Biochemist: How does a nanobody grip a surface where greasy helical side chains lie among charged residues and exposed backbone? Burying the former is favorable, but the latter need partners if they lose their water. That is the problem on this anti-sigma factor antagonist from an Acidobacteriota bacterium.

The target is: MGSQTMPLEITQRETNGIYLLALKGRLVLGQENGGLLAMTDNLLASGATRIVINLEQVNYVDSAGLGALIEIHRKTKAKGGGLKLCNLGPNLRRALEIARLLPIFETCPTETAAVASF

The starting nanobody is: QVKLEESGGGLVQAGGSLRLSCAASGRTFSIYIMGWFRQTPGKERELVAAIFIPAGLAHYADSVKGRFTISRDNAKSTVYLQMNSLKPEDTAVYYCAALGGKLVWSYWGPGTQVTVSS

This is the structural model for those sequences.
Amino acid sequence: MGSQTMPLEITQRETNGIYLLALKGRLVLGQENGGLLAMTDNLLASGATRIVINLEQVNYVDSAGLGALIEIHRKTKAKGGGLKLCNLGPNLRRALEIARLLPIFETCPTETAAVASF
Amino acid sequence: QVKLEESGGGLVQAGGSLRLSCAASGRTFSIYIMGWFRQTPGKERELVAAIFIPAGLAHYADSVKGRFTISRDNAKSTVYLQMNSLKPEDTAVYYCAALGGKLVWSYWGPGTQVTVSS
Repeated sequence: MGSQTMPLEITQRETNGIYLLALKGRLVLGQENGGLLAMTDNLLASGATRIVINLEQVNYVDSAGLGALIEIHRKTKAKGGGLKLCNLGPNLRRALEIARLLPIFETCPTETAAVASF
Repeated sequence: QVKLEESGGGLVQAGGSLRLSCAASGRTFSIYIMGWFRQTPGKERELVAAIFIPAGLAHYADSVKGRFTISRDNAKSTVYLQMNSLKPEDTAVYYCAALGGKLVWSYWGPGTQVTVSS
């Protein structure tokens, strides 16, 4: 994990009280999972309760990154909202299915579907 | 790299309680998700509960919600499963597991038998 690793890029948008976070890069232990958690904690502190995380441009997730998603899921549910994941790549979806962890999450095929399902 | 050992299983009457322990040793600082699975003869292992090490957040199978609690003692590198209001259908071999780097449950204990009699 050298200094040449690109950081996780997070682009935030909002529509109708739903916050959409598009992630690009690796969701792993470090500033990556910490930055995501810090951003979502700030959103929740400001009153946000409904978050969509778009994983289309995420090429790798480690267990700390998955843990960040689980924490966001719990925190949004605790505030009466929820977390939805969209654009799961086939490798990540398969890994979560085999691990029996996919049912923890609400997943949608697209950002539009995730927004519509709130 | 990581070794897991369960203890606390045994025979208990319906309505009773048991507390399972899972001692983790080795390179445990890299483990962010641990869980308890159970297996009855002729069925696949099912995830019973998972705990998210940094924050201690937990997820449960619907069949055990409100009766089972997963928790962690960071000082001892130990994860617990408190099982209350036990039913005969909770009879199974219970396995402690830890999620590895490619989101695979790579580390498993040998299992501990829980038998709930009427």

Structural biologist: The structures and all changes in binding here are computed, with none measured. Numbering runs sequentially along each chain, with no antibody scheme. Mutations are always in the nanobody, and each mutant is built on and compared with the best design so far.

Biochemist: Take Y32S/L103I. In CDR1, Y32 rests on target L29 and A64; in CDR3, L103 lies against target V61, D62, S63 and L66.

Structural biologist: The pair is predicted to improve binding and is kept. S32 hydrogen-bonds to target S63, as do the nanobody's G100 and G101 backbones, though G101 loses its bond to target Y60. I103 trades target S63 for A95. Better pairing around S63 may explain the gain, but neither mutation can be credited alone.

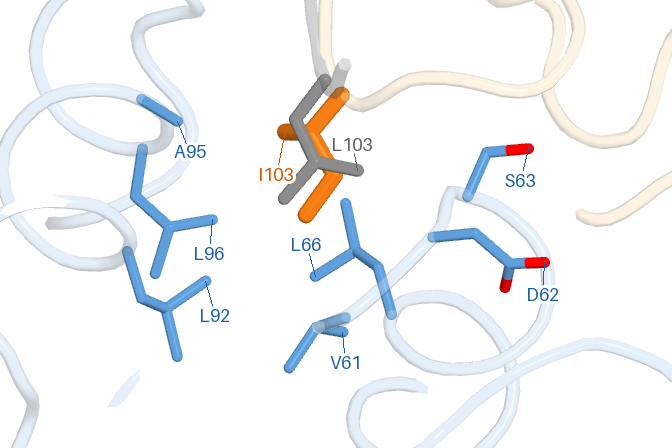
L103I, with the old side chain gray, the new one orange, and target residues including V61, L66 and A95 blue. Dashes in these pictures mark polar contacts in a single prediction; the text counts only contacts that most of the models share.

Biochemist: What about G101E/K102E in CDR3? G101 bonds to target S63 through its backbone, while K102 only grazes target Y60 and S63.

Structural biologist: Predicted affinity is higher, and both glutamates stay. The contacts are essentially unchanged, so they don't explain why.

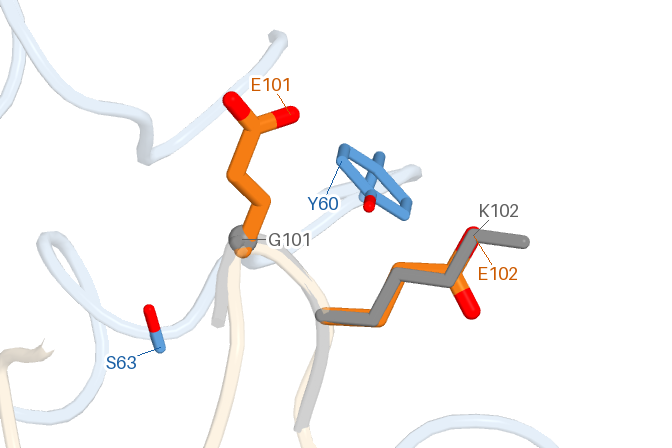
G101E/K102E beside target Y60 and S63.

Biochemist: And I33S/I103K? I33 in CDR1 touches target L66, and I103 covers target V61, D62, L66 and A95.

Structural biologist: This is predicted to impair binding severely. No reliable complex emerges. Both mutations put polar groups where hydrocarbon met target L66, a plausible cost.

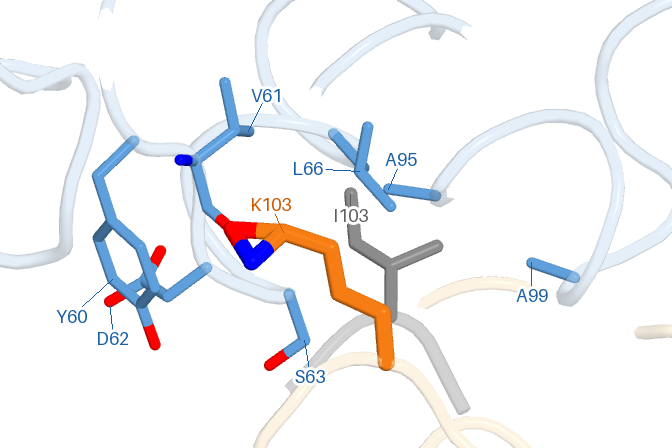
I103K with target V61, D62, L66 and A95.

Biochemist: I33P/F52A/G100K/I103T changes those isoleucines too, along with CDR2's F52, which lies on target G67, and G100, whose backbone bonds to target S63.

Structural biologist: Predicted affinity is far lower, with no trustworthy placement of the nanobody. Lost nonpolar bulk or distorted loops could each be responsible.

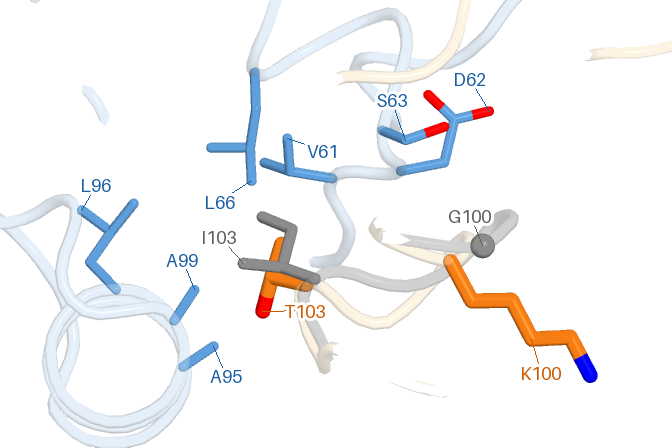
I103T and G100K near target V61, S63, L66 and A95.

Biochemist: How does F52L/I103R fare, replacing the ring on target G67 and the isoleucine over target V61 and L66?

Structural biologist: Predicted binding drops sharply, and the docking is uncertain. Arginine seems ill suited to a largely nonpolar patch, though this pair alone cannot assign blame.

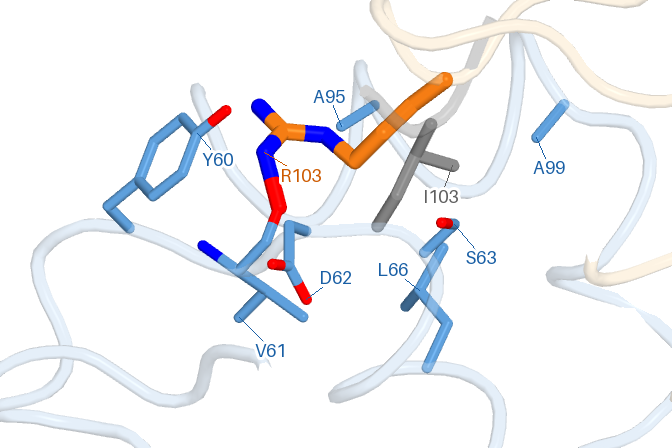
I103R with target V61, D62, L66 and A95.

Biochemist: Consider S32T/W105H. S32 hydrogen-bonds to target S63. W105 in CDR3 bonds to the backbone of target A99 and leans on A99 and L101.

Structural biologist: The mutant has much lower predicted affinity and no convincing pose. Histidine may lack tryptophan's reach, or threonine's extra methyl may crowd its neighbors.

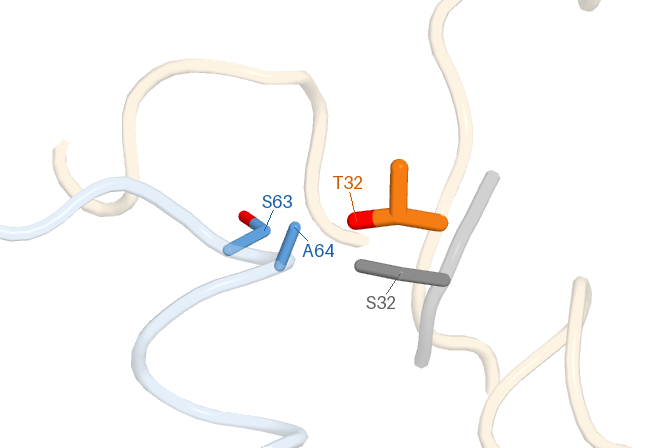
S32T beside target S63 and A64.

Biochemist: Then I33V/F52N/E102V/I103M? I33 meets target L66, F52 meets G67, E102 skims Y60 and S63, and I103 sits over V61, D62, L66 and A95.

Structural biologist: Together they are predicted to impair binding greatly. Without a dependable structure, I can only suspect that several nonpolar contacts lose their fit at once.

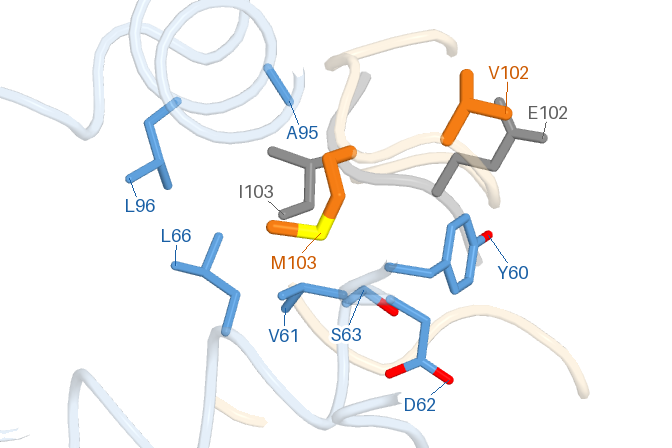
I103M and E102V near target Y60, V61, L66 and A95.

Biochemist: What happens with I33L/E101L? I33 contacts target L66, and E101 holds target S63 through its backbone.

Structural biologist: Predicted affinity is lower, so neither is kept. L33 touches target I70 and L101 instead of L66. The new leucine at nanobody position 101 preserves the backbone bonds but lies against target D62. Shielding that carboxylate from water may cost something, as may the shifted packing at 33.

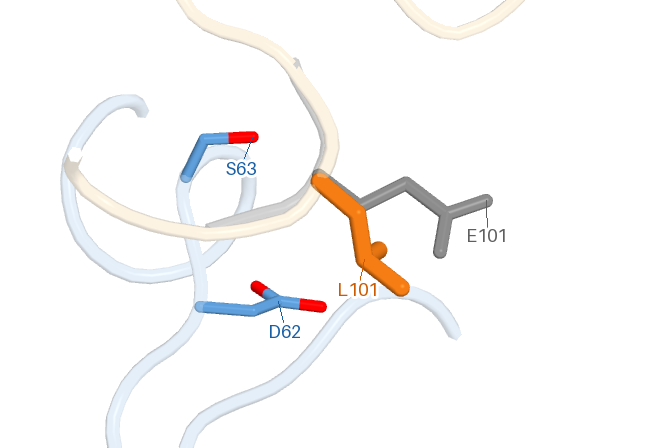
E101L beside target D62 and S63.

Biochemist: And F52L by itself, at the contact with target G67?

Structural biologist: Predicted binding is about the same, and F52 stays. Leucine touches target G67, I70 and E71, so an aromatic ring seems dispensable in this design. That points to I103R as the main liability in F52L/I103R.

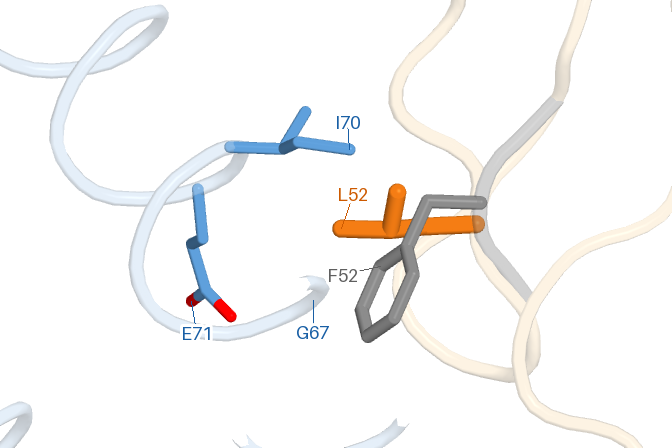
F52L with target G67, I70 and E71.

Biochemist: What of I33V/L99Y/E101Y/E102P? I33 touches target L66. In CDR3, L99 rests on target S63, E101 bonds to it through the backbone, and E102 brushes it and Y60.

Structural biologist: A large loss of affinity is predicted, with no credible binding mode. The tyrosines and proline might reshape the loop that meets target S63.

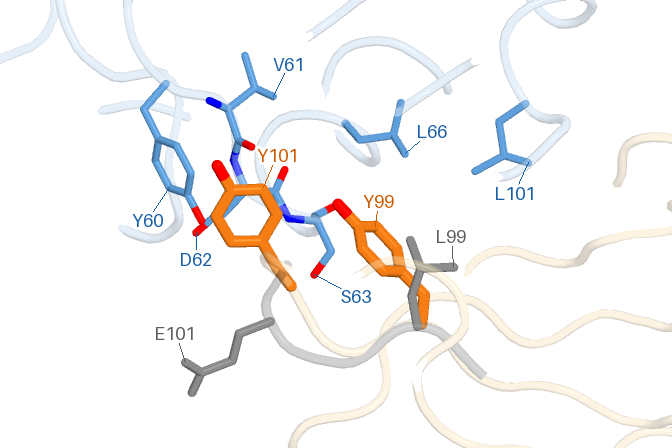
E101Y and L99Y, laid onto the earlier design's pose, near target Y60, D62, S63 and L66.

Biochemist: P54R alters a CDR2 proline with no steady contact with the target. What follows?

Structural biologist: It is predicted to improve binding and joins the best design so far. R54 only just reaches target E71, but neighboring A55 now rests against E71 and makes a backbone hydrogen bond to target R74. Removing proline may let the loop settle, with charge attraction perhaps helping.

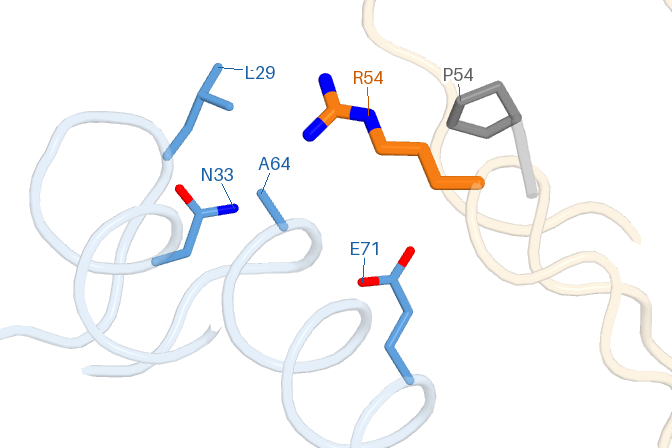
P54R with target L29, N33, A64 and E71.

Biochemist: How about L57V/L99K? L57 in CDR2 lies on target I70, while L99 now has only glancing contact with target S63, L66 and L101.

Structural biologist: Predicted affinity falls steeply, and the complex is poorly defined. Valine may be too short, or lysine uncomfortable beside the target's leucines.

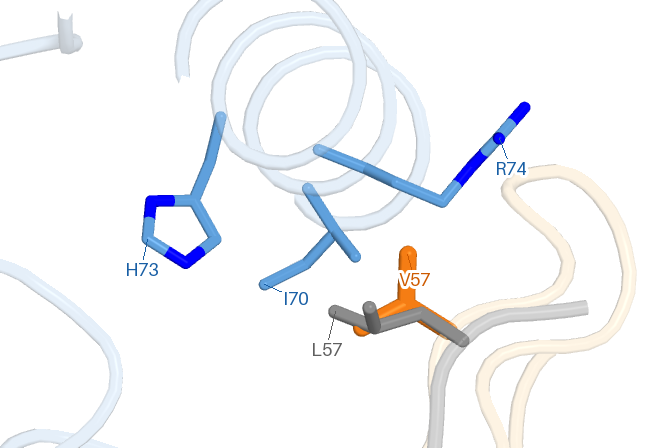
L57V, laid onto the earlier design's pose, near target I70, H73 and R74.

Biochemist: Take S32A/A55V/L57Q/W105S. S32 bonds to target S63, A55 meets E71 and R74, L57 meets I70, and W105 engages A99 and L101.

Structural biologist: The set is predicted to impair binding heavily, leaving no reliable pose. It removes the serine hydroxyl and the tryptophan ring and makes position 57 polar; any of these could matter.

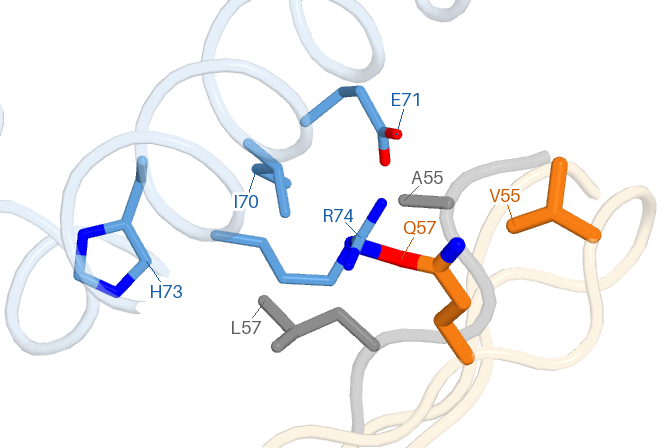
L57Q and A55V near target I70, E71, H73 and R74.

Biochemist: And F29S/S30I/A55I/L57F? F29 and S30 in CDR1 have no lasting target contact. A55 touches target E71 and R74, and L57 touches I70.

Structural biologist: Predicted affinity is higher, and all four carry forward. I55 adds target I70 while keeping the earlier contacts, and F57 spreads across target I70, H73, R74 and I104. F52 gains target L66 as I33 lets go of it, and W105 loses target L101. Positions 29 and 30 still make no steady contact, so fuller coverage by CDR2 is the likely reason, though no mutation is isolated.

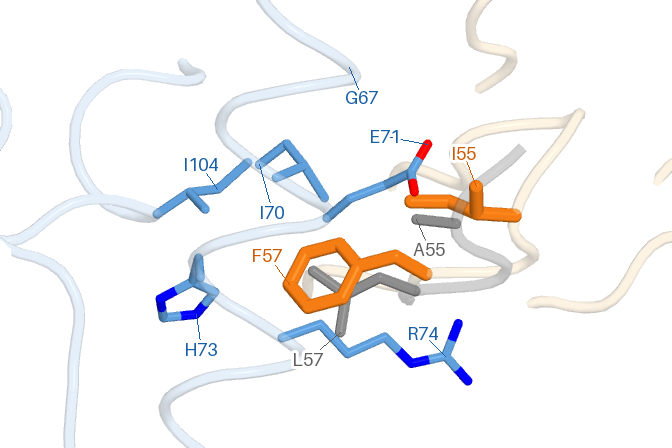
L57F and A55I with target I70, E71, H73, R74 and I104.

Biochemist: What does F52R/G100N do? F52 now sits among target L66, I70 and I104, and G100's backbone bonds to target S63.

Structural biologist: Affinity is predicted to be far lower, and no pose is convincing. A charge in that hydrophobic cluster is probably costly, and asparagine may disturb CDR3.

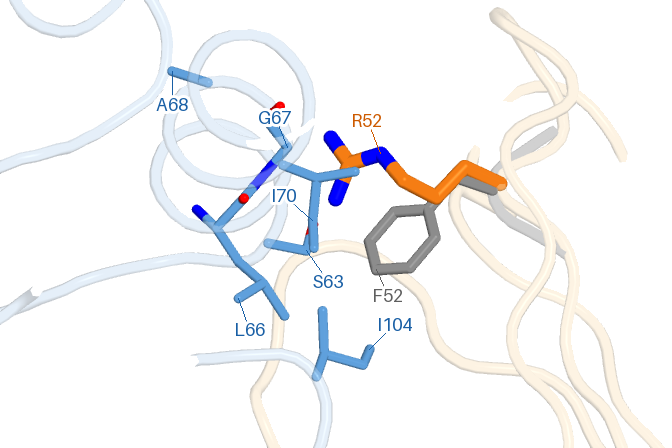
F52R, laid onto the earlier design's pose, near target L66, I70 and I104.

Biochemist: Consider A50R/F52I/F57M/H59Y, all in CDR2. A50 grazes target L101, F52 covers L66, I70 and I104, F57 spans I70, H73, R74 and I104, and H59 touches P103 and I104.

Structural biologist: This is predicted to impair binding substantially. The nanobody shifts: R50 bonds to the backbone of target A99 and R100, and Y59 also bonds to R100. But I52 leaves target L66, M57 retains only target I104, and framework E44 loses its salt bridge to target R100. The new hydrogen bonds apparently fail to repay those losses.

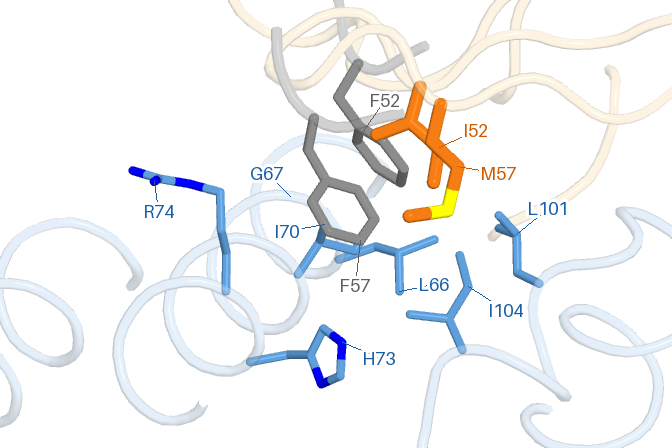
F52I and F57M with target L66, I70, H73, R74 and I104.

Biochemist: What about H59F/L99Y? H59 lies against target P103 and I104, and L99 skims target S63 and L101.

Structural biologist: Much lower affinity is predicted, with the docking unresolved. Either larger side chain might crowd the interface, but there are no reliable contacts to decide by.

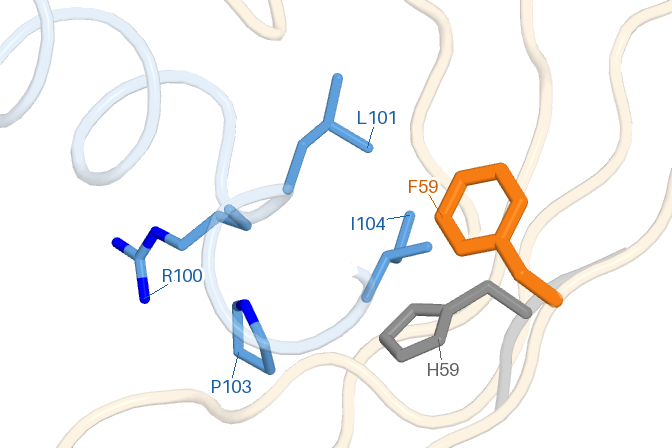
H59F near target R100, L101, P103 and I104.

Biochemist: And F52P/F57S? These rings both contact target I70 and I104, with F52 also on L66 and F57 on H73 and R74.

Structural biologist: Predicted affinity is far lower. P52 touches just target G67, and S57 just R74. I55 loses target I70 and E71, and R54 loses the salt bridge it had developed with E71. New contacts elsewhere, such as I33 on target L66, seem unable to replace CDR2's packing.

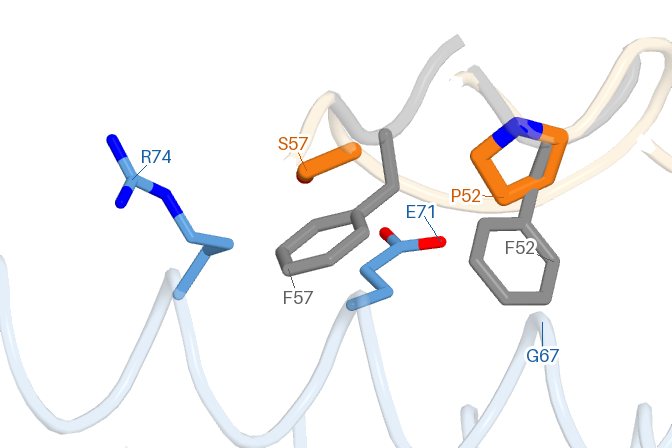
F57S and F52P, with the old binder laid onto the new pose, near target G67, E71 and R74.

Biochemist: Which design comes out best overall?

Structural biologist: The one carrying F29S/S30I/Y32S/P54R/A55I/L57F/G101E/K102E/L103I. Its predicted affinity is far higher than the starting nanobody's, and its interface is modelled with confidence.

Its sequence is: QVKLEESGGGLVQAGGSLRLSCAASGRTSIISIMGWFRQTPGKERELVAAIFIRIGFAHYADSVKGRFTISRDNAKSTVYLQMNSLKPEDTAVYYCAALGEEIVWSYWGPGTQVTVSS

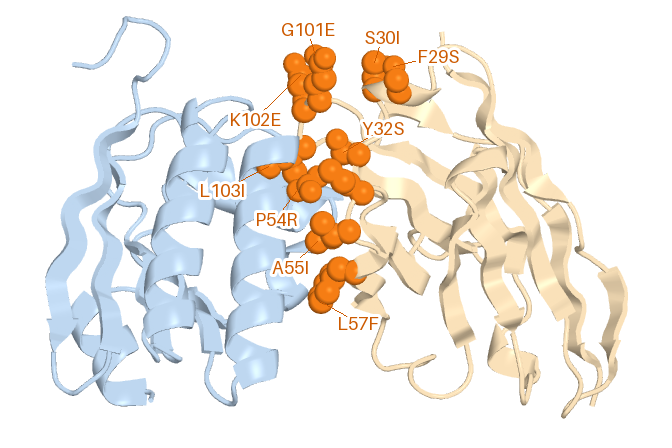
The final complex, with the target pale blue, the nanobody pale orange, and side chains that differ from the start as orange spheres.

Biochemist: So what does this target want from a binder?

Structural biologist: The predictions favor broad nonpolar coverage of the target's helices. Nanobody positions 52, 55 and 57 supply bulky hydrophobic side chains around target I70, extending to L66 and I104; leucine also served at 52 in an earlier design. I103 fits against target V61, L66, A95 and L96, and H59 rests on target P103 and I104.

Polar anchors surround that packing. S32 and the backbone at nanobody positions 100 and 101 bond to target S63, while W105 bonds to the backbone of target A99. R54 pairs with target E71, and framework E44 pairs with target R100, which nanobody R45 and L47 also contact. The glutamates at 101 and 102 are favored together, for reasons the contacts leave open.

The predictions argue against charge at 52 or 103, small or polar replacements at 52 and 57, and losing W105. Most of those warnings come from combined mutations, so they say more about each region's chemistry than about any single substitution.